# Shaping a nanobody against a HicB-like antitoxin

The target is a HicB-like antitoxin of toxin-antitoxin system domain-containing protein.

Target sequence: MKKDYYVYPAILEKSSDGYGIYFPDLPGCISFADTQEDALKEGREALGLHLSGIEEDNDSIPNPTPIEHIKLEQGEYAILIDVWMPPLRRKDTTVYKRKNVTLPSWLEEYASKQDVNFSEILAKALKQHLGLKDKKNTP

Starting nanobody, numbered sequentially along its chain: QLQLVESGGGLVQAGGSMRLSCAASGTFEIVAMGWHRQAPGKQRELVAKIFGGFTRYDDSVKGRFTISRDNTKNTVYLQMNSLKVEDTAVYYCAAKAWGDPANEYWGQGTQVTVSS

Predicted structure:
């Protein structure tokens, strides 16, 4: 049965060329970025894609090694990275569903004066809350 | 387990070149390989490391040393050009394996001596 949430240790390494990050328990799960923040972002995406690939192949997913058991060299740092899997399994086809919501009257008034699309803003906020990204905007 | 077999090393004049090789054997896939060195009376220090397409060099060897890896042979190379007397050290190959994050593996070391 597929899990929806995983946490794995990663090793982060800085050089003059940027940051490398890899997951020692997951062969081939490695990424690079220019900044520390981007390394975490790219690392989480690499983790999710790697786990999704293992799931699609019906292979067993390796257990994470406890972070305190990881051997580190000078210049390496161990961090924990989590990933929420359902968005990575979702098809690109969109079916819209209606949801009724209640907003404070002052907020609805201000938003209406700005001609906001409530559905669009709600969908964006939910995507951000759930950690979802558009595939075309992410490498 | 993972075993590392080093080759190369020896005596070279300053300004010369030398190439070190390190072959890994065993049942593990290699995530990273690299070279460290230890000069007399000093701590072992990283010289060059490679994992994926990412390389890392100590500042003292940038532009002079090049690390490369043949993943099909699990072999790492260190091309050392424009050698200086201060490059004299015992050079150690090191590797880390996928699925074995608690361990780091080391070769026996090979002496590199640069004469003026």

All structures and binding effects here come from computation, and none has been measured in the laboratory.

## Round 1: E104T

What happens when the binder's CDR3 gives up a negative charge through E104T? Predicted affinity stays about level, and the starting design remains the incumbent.

E104 sits close to the like-charged target E73, whereas threonine hydrogen bonds to it. However, salt bridges from binder K49 to target E73 and from binder K96 to target E76 disappear, which may cancel the benefit.

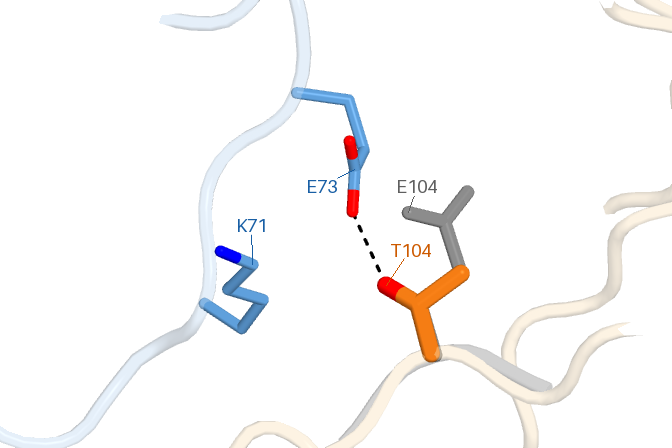
E104T beside target K71 and E73, with the old side chain gray, the new one orange and target residues blue. Dashes in these pictures mark polar contacts in a single prediction; some don't hold up in repeat predictions, and the text doesn't count them.

## Round 2: F54L

How does F54L, a smaller hydrophobic side chain in CDR2, fare? It is predicted to impair binding and is dropped.

The phenylalanine ring lies against target S15, G18, Y19, G20 and F32. Leucine may cover that patch less well in this design, but the variant cannot be placed reliably enough to tell.

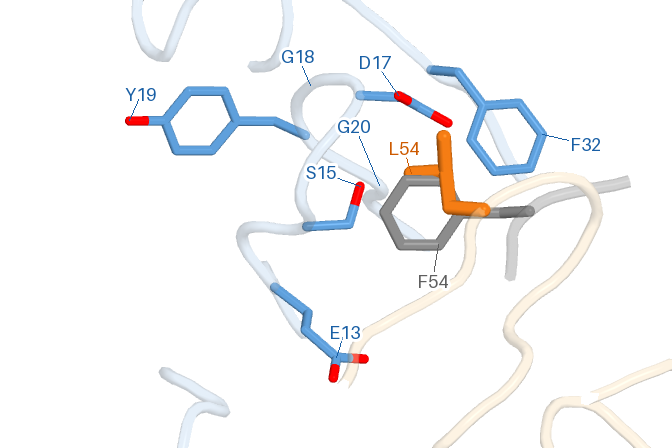
F54L near target S15, Y19 and F32.

## Round 3: G52F+W98I

What follows from G52F+W98I, adding a ring in CDR2 and removing the indole in CDR3? Predicted affinity falls steeply, so neither change is kept.

Binder G52 only grazes target I30 and F32, while W98 spreads across target Y22, F23, P24, L26, P27 and G28. With no dependable model of the new complex, crowding at 52 and lost coverage at 98 are both plausible.

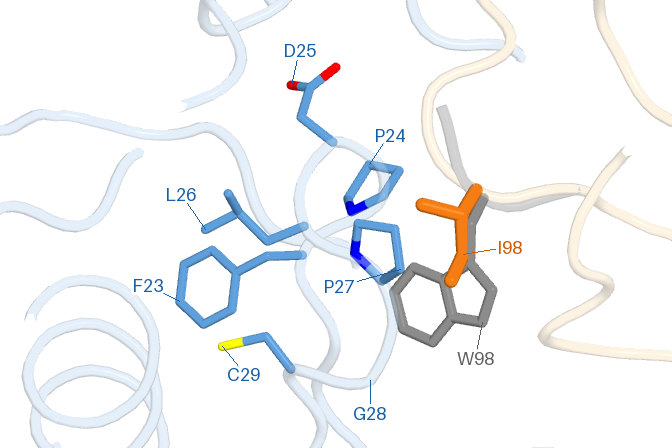
W98I, overlaid on the earlier design's pose, near target P24, L26 and P27.

## Round 4: R56S+W98F

Suppose position 98 stays aromatic and CDR2 loses an arginine, as in R56S+W98F? This is expected to be a weaker binder, and the incumbent stands.

Binder R56 touches target S15 and forms a salt bridge with E13, which serine cannot do. Phenylalanine also offers less surface than tryptophan. Either could matter, and the variant's binding geometry is uncertain.

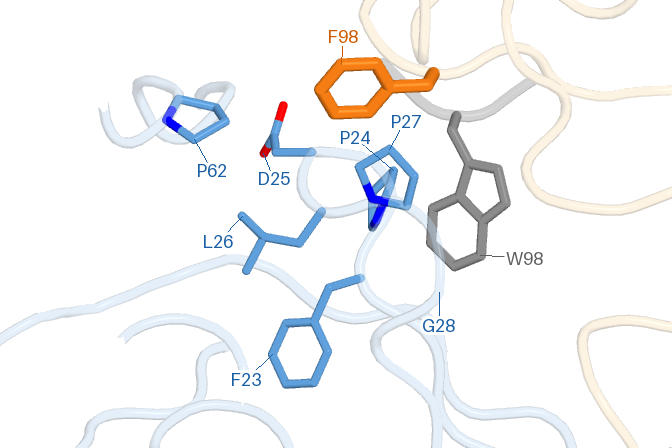
W98F near target F23, P24 and P27.

## Round 5: W98F+N103L

And with a different partner, in W98F+N103L? The pair is predicted to impair binding severely and is set aside.

Binder N103, in CDR3, merely brushes target K71. Suspicion therefore leans toward the lost tryptophan, although W98F is not tested alone and no trustworthy pose emerges.

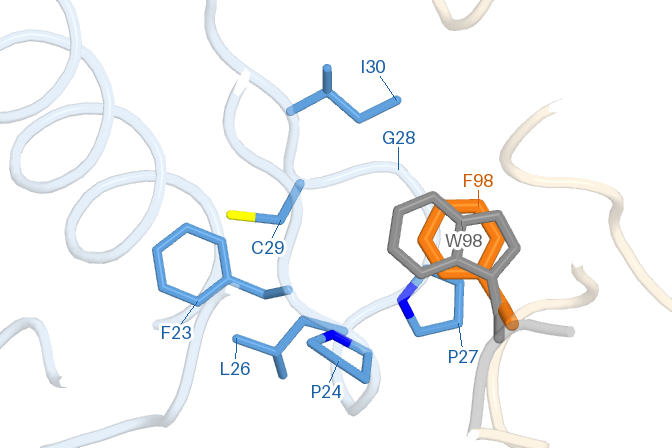
W98F beside target P24, L26, P27 and I30.

## Round 6: F51L

What does F51L do in CDR2? Predicted affinity rises, and this design becomes the incumbent.

Leucine keeps the ring's contacts with target Y22, I30 and F32 but gives up G20, and binder F54 loses target Y19. Those losses do not explain a gain; perhaps a branched, flexible side chain fits this hydrophobic patch more comfortably.

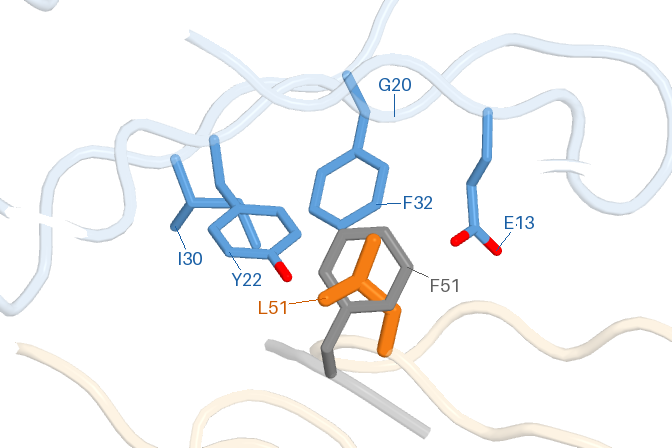
F51L among target G20, Y22, I30 and F32.

## Round 7: N103G

How much does N103G, removing a CDR3 side chain, matter? The result is expected to be a weaker binder, so asparagine stays.

The light touch on target K71 goes, as do contacts of binder L51 with target F32 and binder P101 with target I70, though binder F54 gains target G18, Y19 and G20. Glycine may loosen the loop and shift the interface.

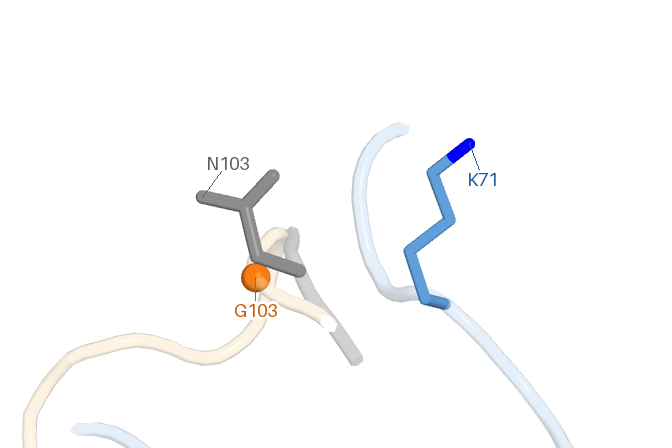
N103G beside target K71.

## Round 8: F54V+P101W

What about F54V+P101W, shrinking a CDR2 residue and enlarging one in CDR3? Predicted affinity falls sharply, and both changes are discarded.

In the incumbent, F54 touches target F32. P101 rests against target P24, T65 and I70, and its backbone hydrogen bonds to that of K71. The variant has no reliable pose, but valine could be too short, or tryptophan too bulky.

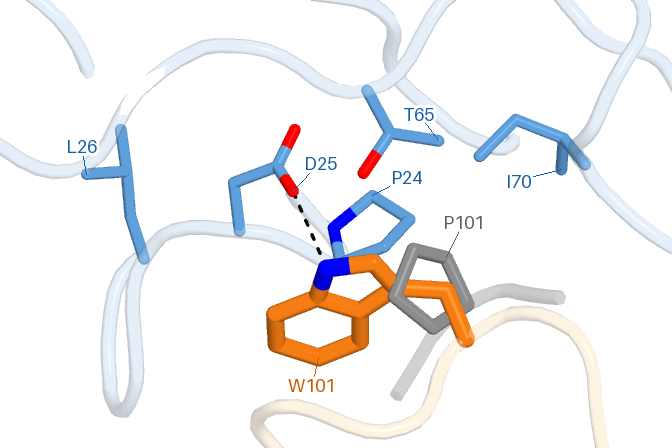
P101W near target P24, T65 and I70.

## Round 9: L51F+E104R

Where does L51F+E104R lead, restoring one ring and reversing one charge? It is predicted to impair binding, leaving the incumbent in place.

Binder R104 replaces repulsion from target E73 with a salt bridge, and F51 regains target G20. Undoing the favorable leucine may account for the decline; the new salt bridge evidently does not compensate.

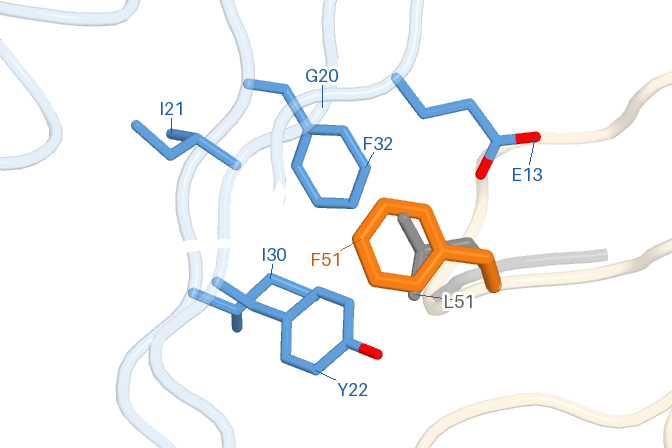
L51F among target G20, Y22, I30 and F32.

## Round 10: R56T+E104T

What if two charged residues become threonines, in R56T+E104T? This is expected to be a stronger binder, and both changes join L51 in the incumbent.

In CDR2, R56, which by now hydrogen bonds to the backbone of target Q74, gives way to a threonine bonding to the backbone of target K14. T104 again hydrogen bonds to target E73, with the same salt bridges lost as in round 1. E104T alone was neutral there, suggesting that R56T or the combination matters, though the background differs.

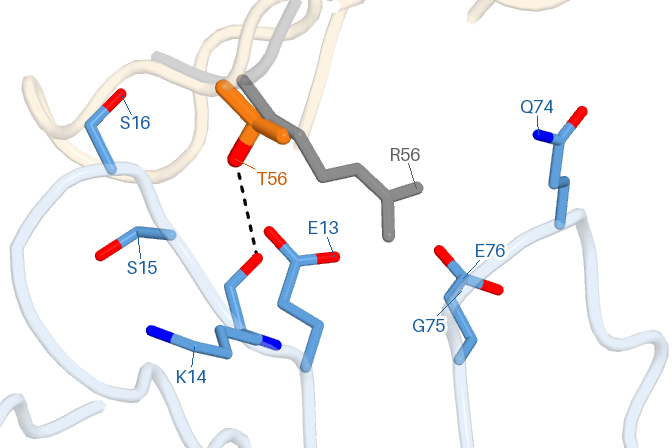
R56T near target E13, K14 and Q74.

## Round 11: P101D

How does CDR3 respond to P101D? Predicted binding is essentially unchanged, and the incumbent keeps proline.

Aspartate preserves the backbone bond to target K71 and the contact with T65, trading P24 and I70 for H69 and K71. Binder K96 regains its salt bridge with target E76, while binder T56 loses its bond to target K14. These exchanges may balance out.

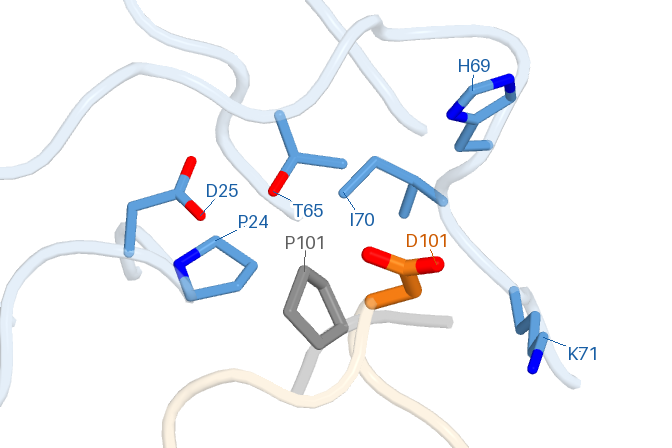
P101D near target T65, H69 and K71.

## Round 12: A32S+F54L

What comes of A32S+F54L, in CDR1 and CDR2? The pair is predicted to improve binding and is carried forward.

Position 32 of the binder makes no steady target contact before or after. Where F54 touched only target F32, L54 reaches S15, D17, Y19 and F32. Binder T56 switches its hydrogen bond from target K14 to E13, and binder T55 loses its bonds to target S16.

Recall that F54L alone lowered predicted affinity in round 2. The intervening changes may have made leucine suitable, or S32 may help indirectly; this round cannot separate those explanations.

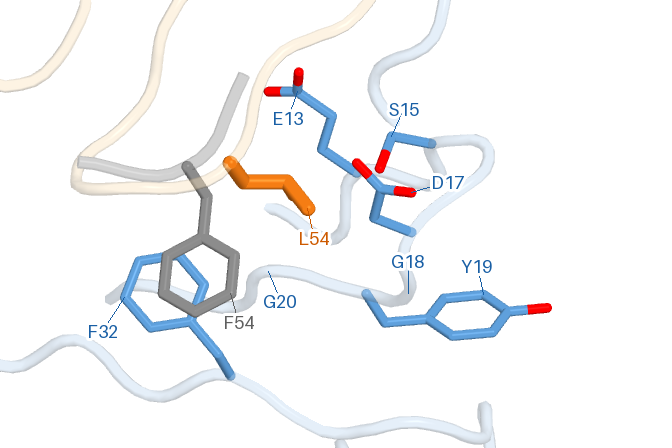
F54L beside target S15, D17, Y19 and F32.

## Round 13: P101K+T104R

What do two positive charges in CDR3, P101K+T104R, bring? A large fall in predicted affinity, so neither is retained.

K101 keeps the backbone bond to target K71 but loses P24. R104 swaps a hydrogen bond for a salt bridge with target E73. Binder K96 also gains a bridge to target E76, while framework L46 loses its backbone bond to target Q74. Lost packing and loop rigidity may outweigh the added charge pairs.

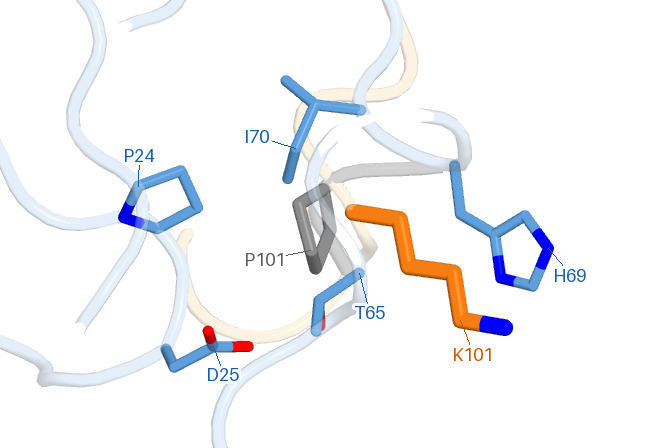
P101K near target P24, T65 and I70.

## Round 14: W98V+A102R

How does W98V+A102R, also within CDR3, compare? It is expected to be a much weaker binder, and the incumbent holds.

W98 covers target Y22, P24, L26, P27 and G28, whereas A102 scarcely meets H69 and K71. Valine probably cannot span the tryptophan's patch, but without a credible pose the arginine's part is unclear.

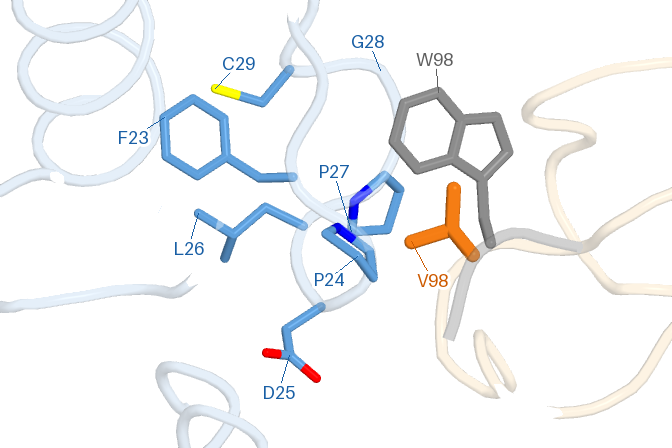
W98V near target P24, L26, P27 and G28.

## Round 15: W98V

What, then, does W98V do alone? Predicted affinity again falls steeply, and tryptophan stays.

This change suffices to leave the complex without a dependable structure. Hydrophobicity alone seems insufficient here: the broad, flat indole probably matters for lying across the target's prolines and neighboring backbone.

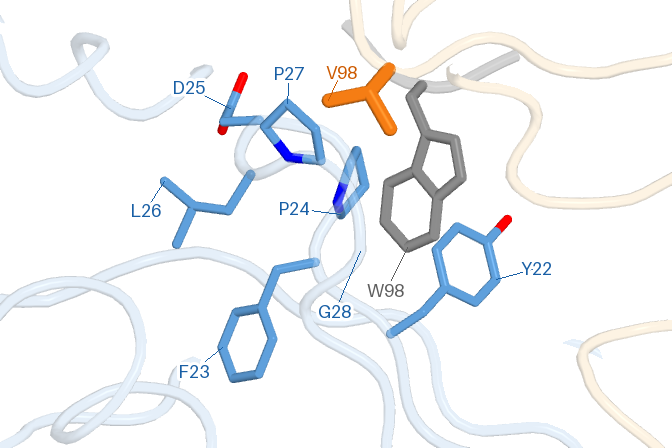
W98V beside target Y22, P24 and P27.

## Round 16: E29R+W98R

What happens with arginines in CDR1 and CDR3, through E29R+W98R? They are predicted to impair binding greatly and are not adopted.

Binder E29 only skims target P27, at the edge of the patch that W98 covers. Arginine is long, but would bring charge to this largely nonpolar surface. That reading is tentative, since the changes come together and the variant's placement is unresolved.

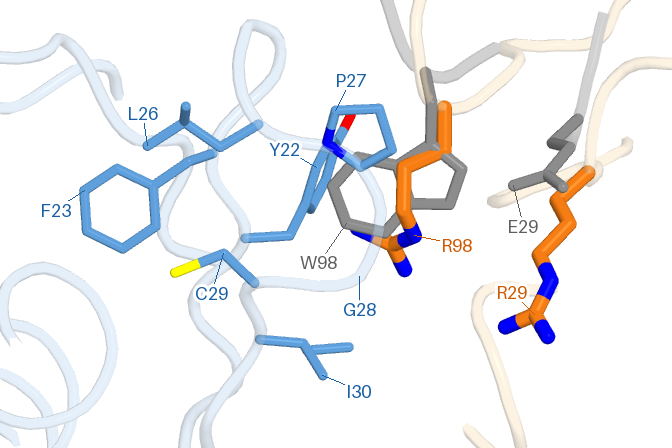
W98R and E29R near target Y22, L26 and P27.

## What the target wants

The best design comes from round 12 and carries A32S+F51L+F54L+R56T+E104T. It is expected to be a much stronger binder than the start, with moderate confidence in its modelled interface.

Final sequence: QLQLVESGGGLVQAGGSMRLSCAASGTFEIVSMGWHRQAPGKQRELVAKILGGLTTYDDSVKGRFTISRDNTKNTVYLQMNSLKVEDTAVYYCAAKAWGDPANTYWGQGTQVTVSS

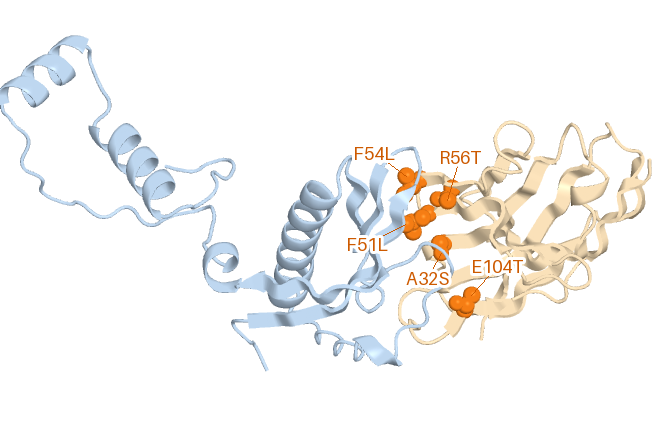
The final complex, with the target pale blue, the binder pale orange and side chains that differ from the start as orange spheres.

The predictions favor tryptophan at binder position 98, spread over target Y22, P24 and L26 to G28. Nearby, backbone hydrogen bonds join binder G99 to target P24 and binder P101 to target K71; aspartate at 101 does about as well as proline.

In CDR2, they favor leucine at 51 against target Y22, I30 and F32, and leucine at 54 only alongside the other retained changes. The target's acidic residues are met by binder K49, bridging E13 and E76, and by threonines at 56 and 104, hydrogen bonding to E13 and E73 respectively.

The predictions argue against replacing W98, putting glycine at 103, and the tested combinations with tryptophan or lysine at 101. Nor do they reward charge matching by itself: both designs with arginine at 104 gain a salt bridge yet lose predicted affinity.